The target is a bacterial CarD-like/TRCF RNAP-interacting domain-containing protein, with this sequence: MFSLFEKVVYPGHGVAQISGIVEKNVAGKTTQFFELKFLNRDMTILIPIDNLISVGIRKLSSDHNINKILKMLAEPVKQTVPELTTSNWNKRNKRYKSELIKGDLNEICKIYKDLLYIAQHKELSFGEKNLLQQTEAIMAQEISIVKGINEQQAIAHLRSLCDNNNNHPCLM

The starting design is a minibinder of 65 residues: SEIEVIIEDEDGFKLTVIIYKDDNGKLTIILPFENPKNVDAIYEIKATDDDGELYEFDIVVPKQN

Predicted complex (target, then binder):
Amino acid sequence: MFSLFEKVVYPGHGVAQISGIVEKNVAGKTTQFFELKFLNRDMTILIPIDNLISVGIRKLSSDHNINKILKMLAEPVKQTVPELTTSNWNKRNKRYKSELIKGDLNEICKIYKDLLYIAQHKELSFGEKNLLQQTEAIMAQEISIVKGINEQQAIAHLRSLCDNNNNHPCLM
Amino acid sequence: SEIEVIIEDEDGFKLTVIIYKDDNGKLTIILPFENPKNVDAIYEIKATDDDGELYEFDIVVPKQN
């Protein structure tokens, strides 16, 4: 259940605002769409009103849930997983991309921590660097909006938490 | 301006995504209704506009009920 002008999360792309309902004729069918305007991009997505939940649109996390995410980032890696340093890279990245599309902030946080841990032991590939940047941007944007701070402040906070769990800052 | 992107999967099914660029340079992306697959599908879109600007984004197309 979503209201007009409510801020929502589009999985993998970030925070958007429901700006209205529009009607368009597409392929001979007249259809109603929710209009989603993204806050960090000059982009709008029209989603058929019947598809909103199945696309994976969700409400913004509560302040309480954001605090849980921040606590999770500050914790040491709970699992020493040798597979994070020597494991099957293709299988791991396939799982990461799958979790990004689900848009669960807890899972995105886990991916971010995994990639930072891997970066301590080897140079990240181009694809891994891209995933690291993407997960950071997704978390930082939502945290910034919920906390009422700018995105750069949110990024700095995320990176500070990573330093506290003895990860070296490997982001430039 | 309007860009029509046709995605063809491994099985030869075609899916159309419509991308508008308005006079102010804002992008509007219209997600398709129909998914020929019986599962939720994820597509990576790469398109170049008339000014040579590249767009890259993923979309989720839900299965039909």

The site centres on a target strand running from M43 to P48, which offers backbone hydrogen bonds and nonpolar side chains. Around it lie the target's V26 and F33, Y10 and H13, the loop residues R41 and D42, and the helical residues S54, V55 and I101. All structures and effects on binding here are computed, so treat them as plausible estimates rather than measurements. Each candidate is made from the current lead, initially the starting design, which cannot be placed on the target with confidence.

What happens with L31V+E34Q+P62G? The binder's L31 and E34 sit in its third strand and P62 in a loop, with no reliable contacts to go on. The candidate ranks about the same and is not kept. Shortening a nonpolar side chain, removing a charge and loosening a loop together leave the placement uncertain.

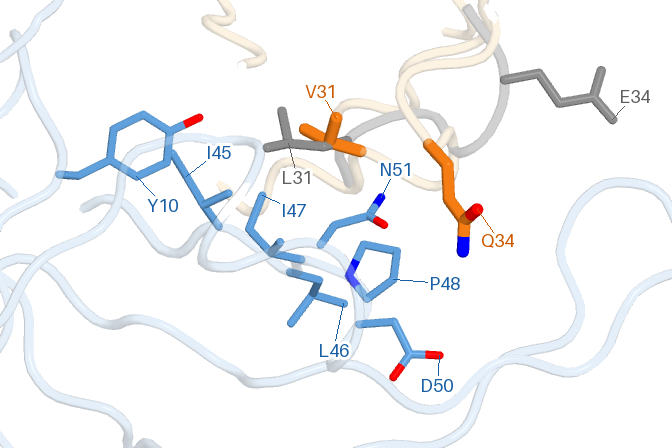
L31V+E34Q is shown near the target's Y10, I45, I47 and N51, with old side chains gray, new ones orange and target residues blue. These views use one predicted model apiece and draw its polar contacts as dashes; the text goes by what most predictions agree on, which may be fewer bonds.

How does I30K+F33L+D58F fare? It changes two nonpolar residues in the binder's third strand and an aspartate in its fifth, whose partners are unknown. Predicted binding is weaker. A charge at position 30 could spoil a nonpolar surface, but there is no dependable complex against which to check that.

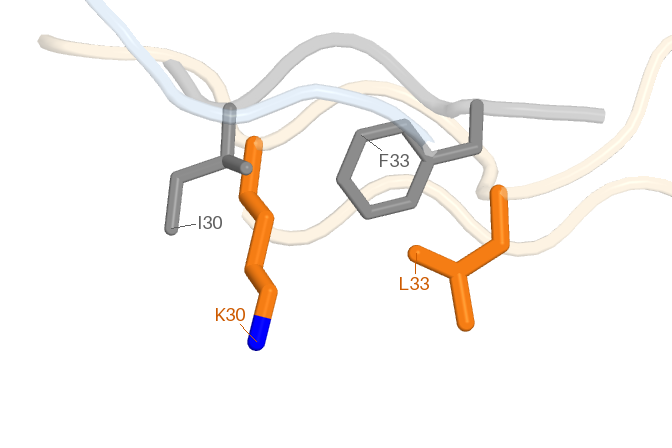
I30K+F33L is shown with the old binder overlaid on the new pose and no target residue near enough to draw.

What about K26V+I30Y+D58Y? In the same two binder strands, valine replaces a lysine and tyrosines replace isoleucine and aspartate. This candidate ranks worse. Its position on the target remains unsettled, so the added bulk and the removed charges cannot be weighed separately.

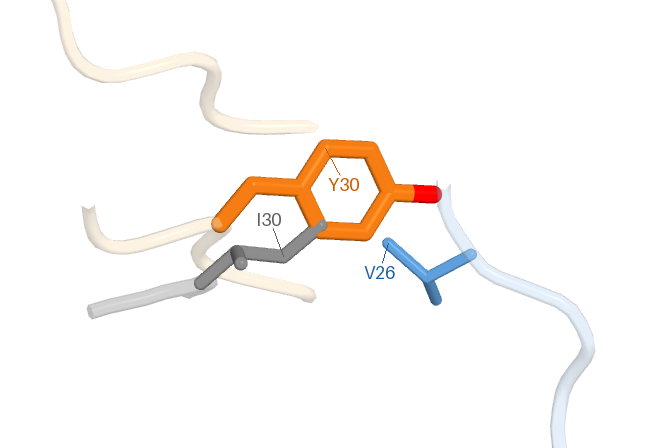
I30Y is shown beside the target's V26, with the old binder overlaid on the new pose.

Does T28S+F33Q+F57N change the picture? It trims the binder's T28 and makes two of its strand phenylalanines polar, all without established contacts. The combination is predicted to impair binding. Losing two aromatic rings may cost packing within the binder or against the target, though no trustworthy pose shows which.

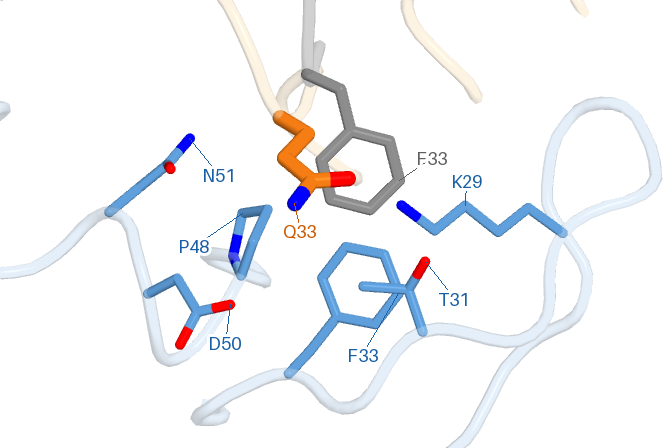
The binder's F33Q is shown with the target's K29, T31, F33, P48, D50 and N51.

What does L27N+L31I+D58N do? Two leucines in the binder's third strand become asparagine and isoleucine, and its fifth strand loses a negative charge. Predicted binding is weaker. Asparagine generally suits strands less well than leucine, which may contribute, but the placement is too doubtful to supply a reason.

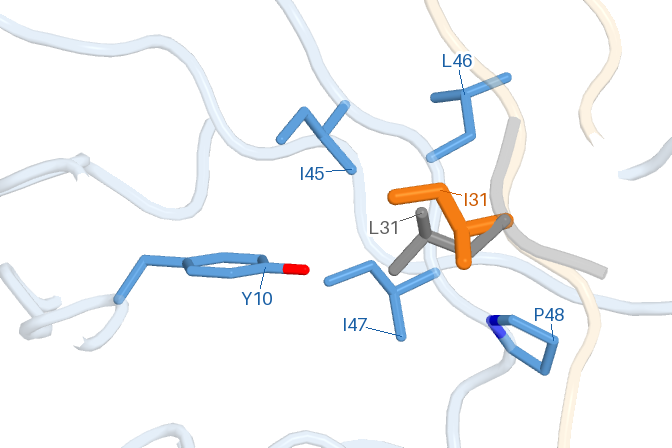
L31I is shown with the target's Y10 and I45 to P48.

How does I30P behave alone? The binder's I30 lies midway along the third strand, with no partner yet assigned. The mutation is predicted to diminish binding. Proline lacks a backbone NH and restricts backbone angles, so it may distort the strand here, although the complex is still unresolved.

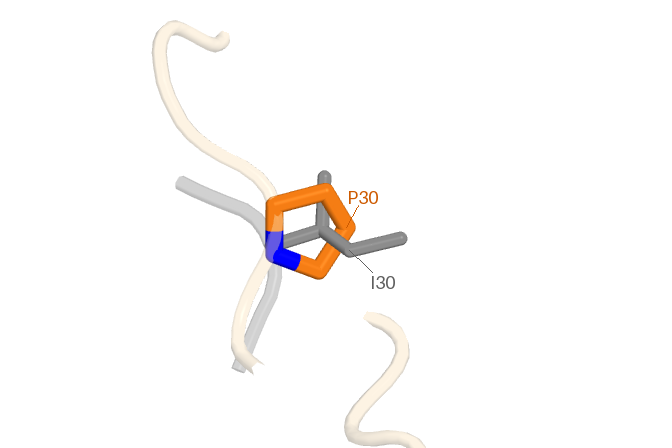
I30P is shown with the old binder overlaid on the new pose and no target residue in range.

What follows from L27F? A ring replaces the leucine early in the binder's third strand, where contacts are likewise uncertain. Predicted binding is essentially unchanged, and the current lead stays. A larger nonpolar side chain seems tolerated without settling where the binder sits.

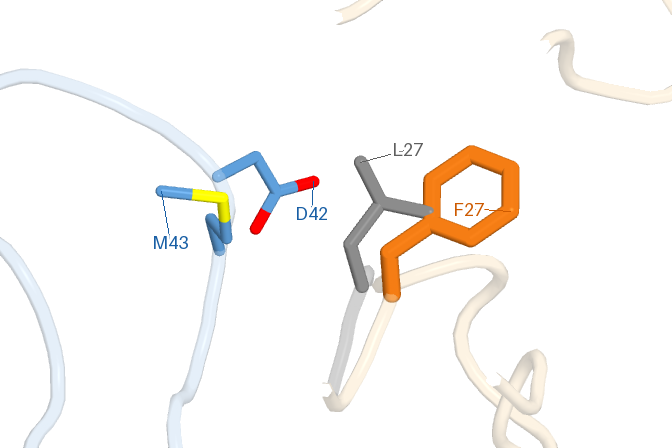
L27F is shown beside the target's D42 and M43.

What is the effect of G25T? The binder's G25 lies near the start of the third strand and has no side chain to pack with. The candidate ranks worse. Glycine can adopt backbone angles that strain other residues, so this position may need that freedom, though no reliable contacts support the idea.

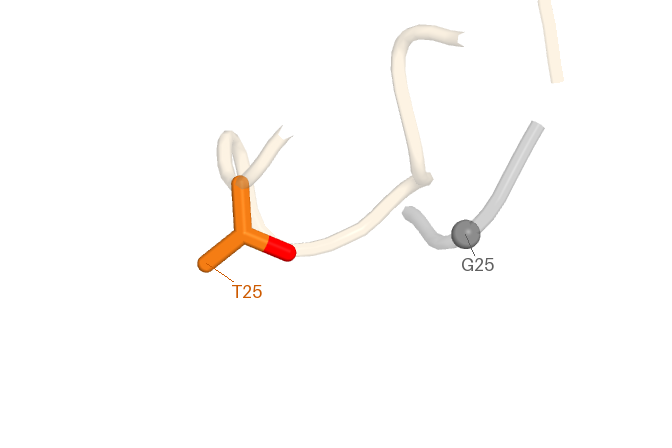
G25T is shown with the old binder overlaid on the new pose and no target residue nearby.

Where does G25Y+L27V+D58L land? The same binder glycine gains a ring, L27 shrinks and D58 becomes nonpolar, again with no known partners. The set is predicted to impair binding and yields no convincing pose. That fits a preference for glycine at position 25, but the other mutations may share the blame.

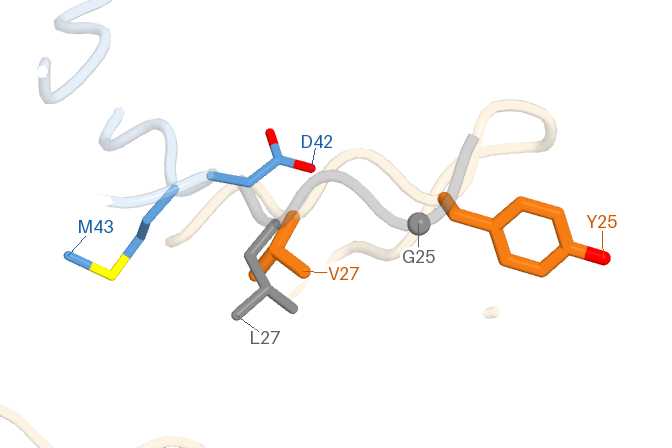
G25Y+L27V is shown near the target's D42 and M43.

What does P36K do? The binder's P36 sits in a loop just beyond the third strand, with no assignable contacts. The candidate ranks far better and becomes the current lead, and the binder now has a credible position on the target. Its K36 makes no consistent target contact, so direct contacts do not explain the gain. Releasing the proline's constraint may let the neighbouring strand settle against the target, or a positive charge may help this acidic binder.

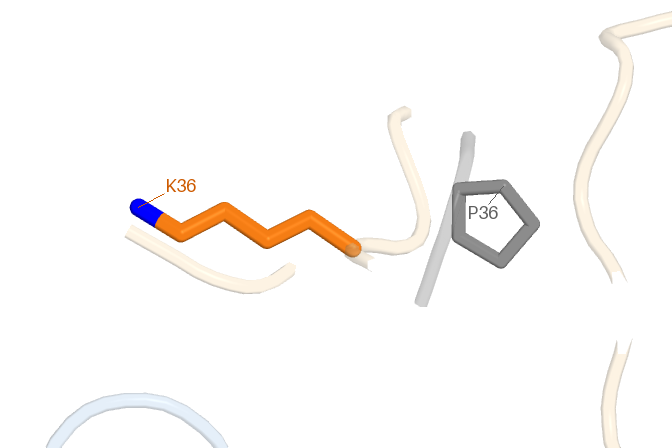
P36K is shown with the old binder overlaid on the new pose and no target residue close enough to draw.

How does S1N+L27P+T28I compare? The binder's S1 has no lasting partner. Its L27 rests against the target's M43 and shares a backbone hydrogen bond with T44, while its T28 lies against the target's T44 and L46. Predicted binding is far weaker.

P27 keeps the backbone bond but leaves the target's M43, and I28 touches only the target's L46. Elsewhere, the binder's F33, I59 and Q64 lose the target's I47, H13 and V55, respectively. Such scattered losses suggest a shift of the whole interface, which cannot be assigned to one mutation.

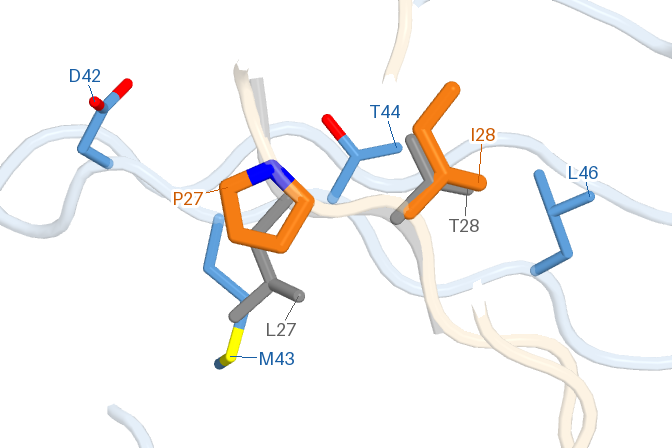
L27P+T28I is shown with the target's D42, M43, T44 and L46.

What comes of Y20K+P32R+P62L? The binder's Y20, in the second strand, only grazes the target's K24 and L46. Its P32, in the third strand, touches the target's V26, and its loop residue P62 meets the target's P11 and V55. The combination is predicted to improve binding and becomes the current lead.

L62 forms a backbone hydrogen bond with the target's S54 and nestles against S54 and G56. R32 retains the V26 contact, while K20 sits near the target's K24, a pairing of like charges that is unlikely to help. The binder's L27 and D58 gain hydrogen bonds through their backbones to the target's D42 and H13, and its L31 reaches the target's I47, although its I18, T28 and F33 each give up some packing. The added hydrogen bonding plausibly outweighs those losses, but no mutation is tested alone.

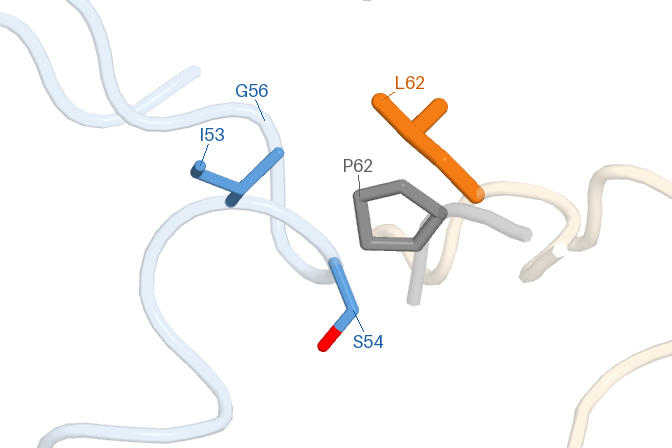
P62L is shown by the target's I53, S54 and G56, with the old binder overlaid on the new pose.

Does V60P make a difference? The binder's V60, in the fifth strand, leans on the target's I101. The candidate ranks about level with the current lead and is set aside. P60 keeps that contact and adds the target's Y10, so the compact ring appears to fit, yet an extra contact need not bring a predicted gain.

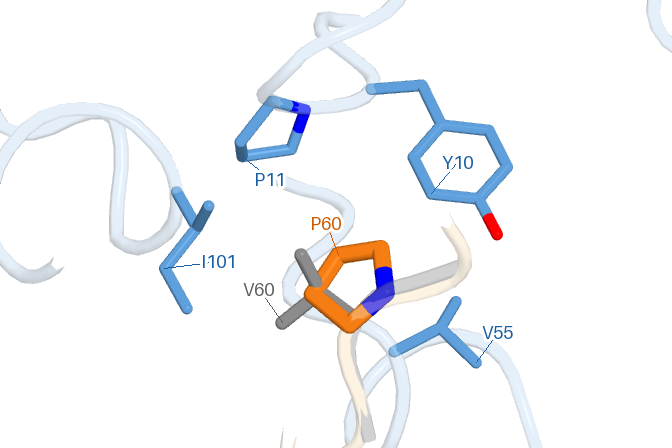
V60P is shown among the target's Y10, P11, V55 and I101.

What happens with L27P+R32Q+V60P? The binder's L27 pairs its backbone with the target's D42 and T44 and touches M43. Its R32 and V60 rest on the target's V26 and I101, respectively. The set is predicted to boost binding, and all three mutations pass into the current lead.

Q32 hydrogen-bonds to the target's T31 and the backbone of V26, while lying against V26 and K29. P60 fits among the target's Y10, P11, V55 and I101. P27 keeps only the T44 bond, presumably through its carbonyl. The binder also gains a salt bridge from K26 to the target's D42, packing from I30 to the target's V26, and a bond from the E56 backbone to the target's R41.

Glutamine's amide can both donate and accept hydrogen bonds, making R32Q an attractive explanation, especially as V60P alone changes little. Still, the three may cooperate. L27P also appears in a candidate that ranks far worse, so a combination's result is no verdict on each member.

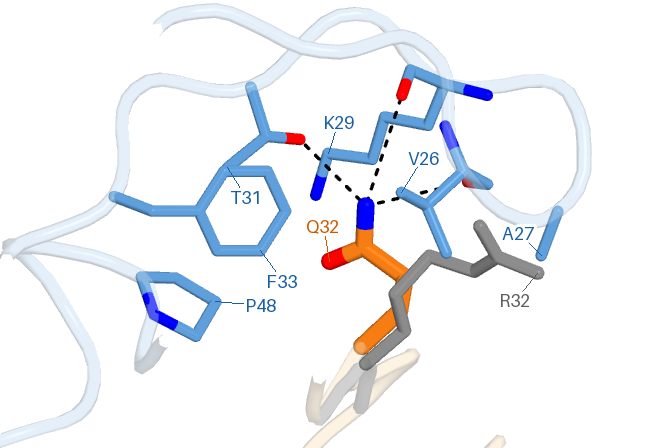
R32Q is shown with the target's V26, A27, K29, T31, F33 and P48.

How does K20R+F33Y+I42N fare? The binder's K20 is close to the target's K24, and its F33 sits against the target's P48, N51 and V55. Its I42, in the fourth strand, touches the target's I101. The candidate ranks far worse.

R20 preserves the like-charge pairing. Y33 gains a hydrogen bond to the target's S54 but leaves P48, and N42 puts a polar amide against the target's nonpolar I101. Despite some new packing elsewhere, the binder loses I30's contact with the target's V26, Q32's bond to that residue and L62's packing against the target's S54. Adding polarity at two nonpolar contacts is a likely cause, though their shares are unknown.

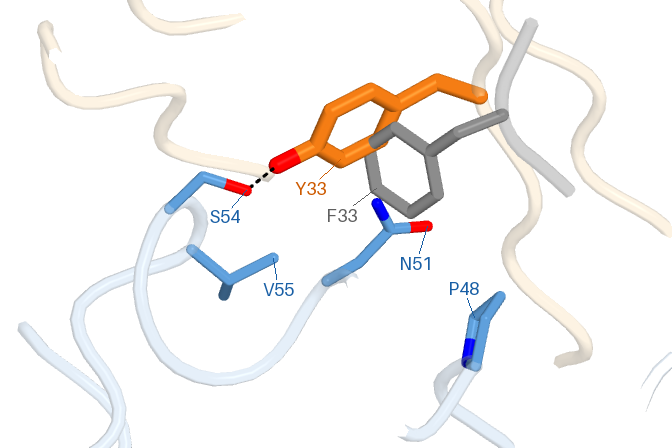
The binder's F33Y is shown with the target's P48, N51, S54 and V55.

What about K26M+I42L+L62F? The binder's K26 forms the salt bridge with the target's D42, its I42 touches the target's I101, and its L62 both bonds to and rests on the target's S54. Predicted binding is about the same, so the current lead stands.

M26 gives up the salt bridge and lies against the target's D42 and M43, while L42 still meets I101. F62 keeps the backbone bond and spreads onto the target's V55, G56 and K102. The binder's P60 loses the target's V55, and its T28 regains the target's T44. Broader packing may roughly offset the lost charge pair.

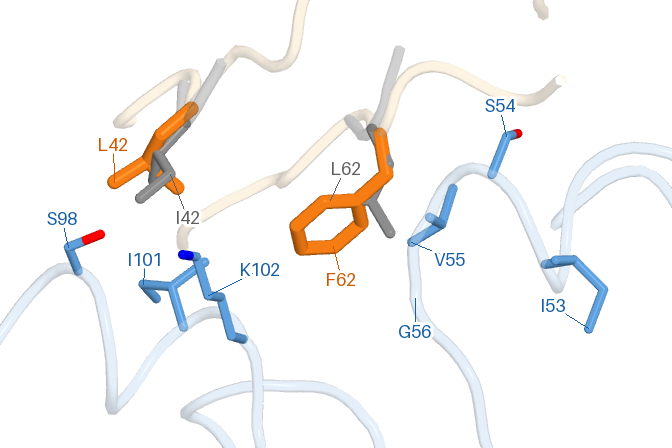
I42L+L62F is shown with the target's I53 to G56, S98, I101 and K102.

What does D58L+I59L+L62P do? The binder's D58 hydrogen-bonds through its backbone to the target's Y10 and H13 and also lies against H13. Its neighbour I59 just brushes Y10, and its L62 pairs with the backbone of the target's S54. The combination is predicted to diminish binding.

L58 retains only the H13 bond, and L59 remains marginal. P62 touches the target's V55 but loses the S54 bond, as might be expected without a backbone NH. The binder's I30, E56 and P60 also lose the target's V26, R41 and Y10, respectively. Disrupted backbone bonding probably contributes, although the mutations are not separated.

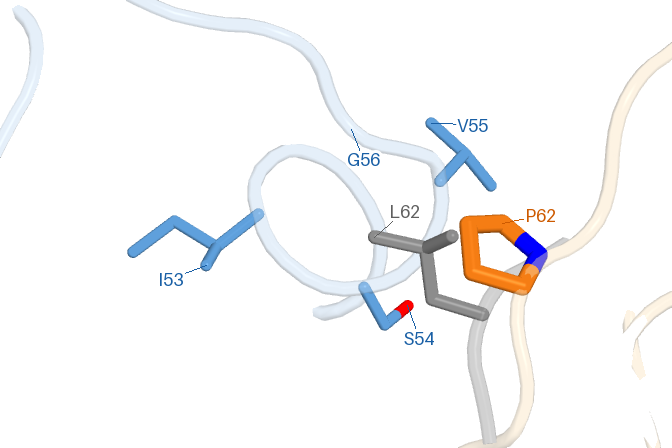
L62P is shown beside the target's I53, S54, V55 and G56.

The best design overall carries Y20K+L27P+P32Q+P36K+V60P+P62L relative to the start, ranks far better than it and has a confidently predicted interface: SEIEVIIEDEDGFKLTVIIKKDDNGKPTIILQFENKKNVDAIYEIKATDDDGELYEFDIPVLKQN

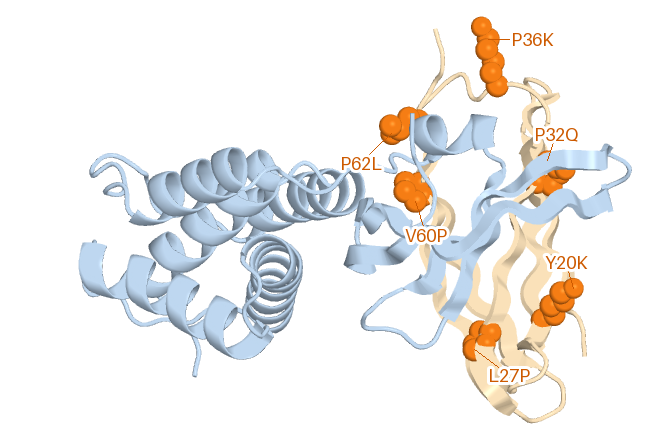
The whole complex is shown with the target pale blue, the binder pale orange and the side chains that differ from the start as orange spheres.

The predictions favor a binder strand that pairs with the target's T44 and L46 through the backbones of positions 27, 29 and 31. Nonpolar side chains support this pairing: the binder's I29 and L31 cover the target's M43, I45 and I47, its I30 meets the target's K24, V26, F33 and L46, and its F33 covers the target's P48, N51 and V55. Among them, an amide at binder position 32 suits the target's T31 and V26 backbone. Away from the contacts, lysine in place of proline at binder position 36 gives the only large predicted gain traced to a single mutation.

Along the rest of the site, the predictions favor an aliphatic residue at binder position 42 against the target's I101, a compact nonpolar one at 60 beside the target's Y10 and V55, and a nonpolar one with a backbone NH at 62 for the target's S54. The backbones of the binder's E56 and D58 add bonds to the target's R41, Y10 and H13, while the salt bridge from its K26 appears replaceable.

They disfavor threonine at binder position 25 and proline at 30. With less certainty, because the mutations come in groups, they also disfavor replacing D58, adding polarity at 33 and 42, and restoring proline at 62. Proline is best judged position by position, since the favored design holds it at 27 and 60 and has shed it at 32, 36 and 62.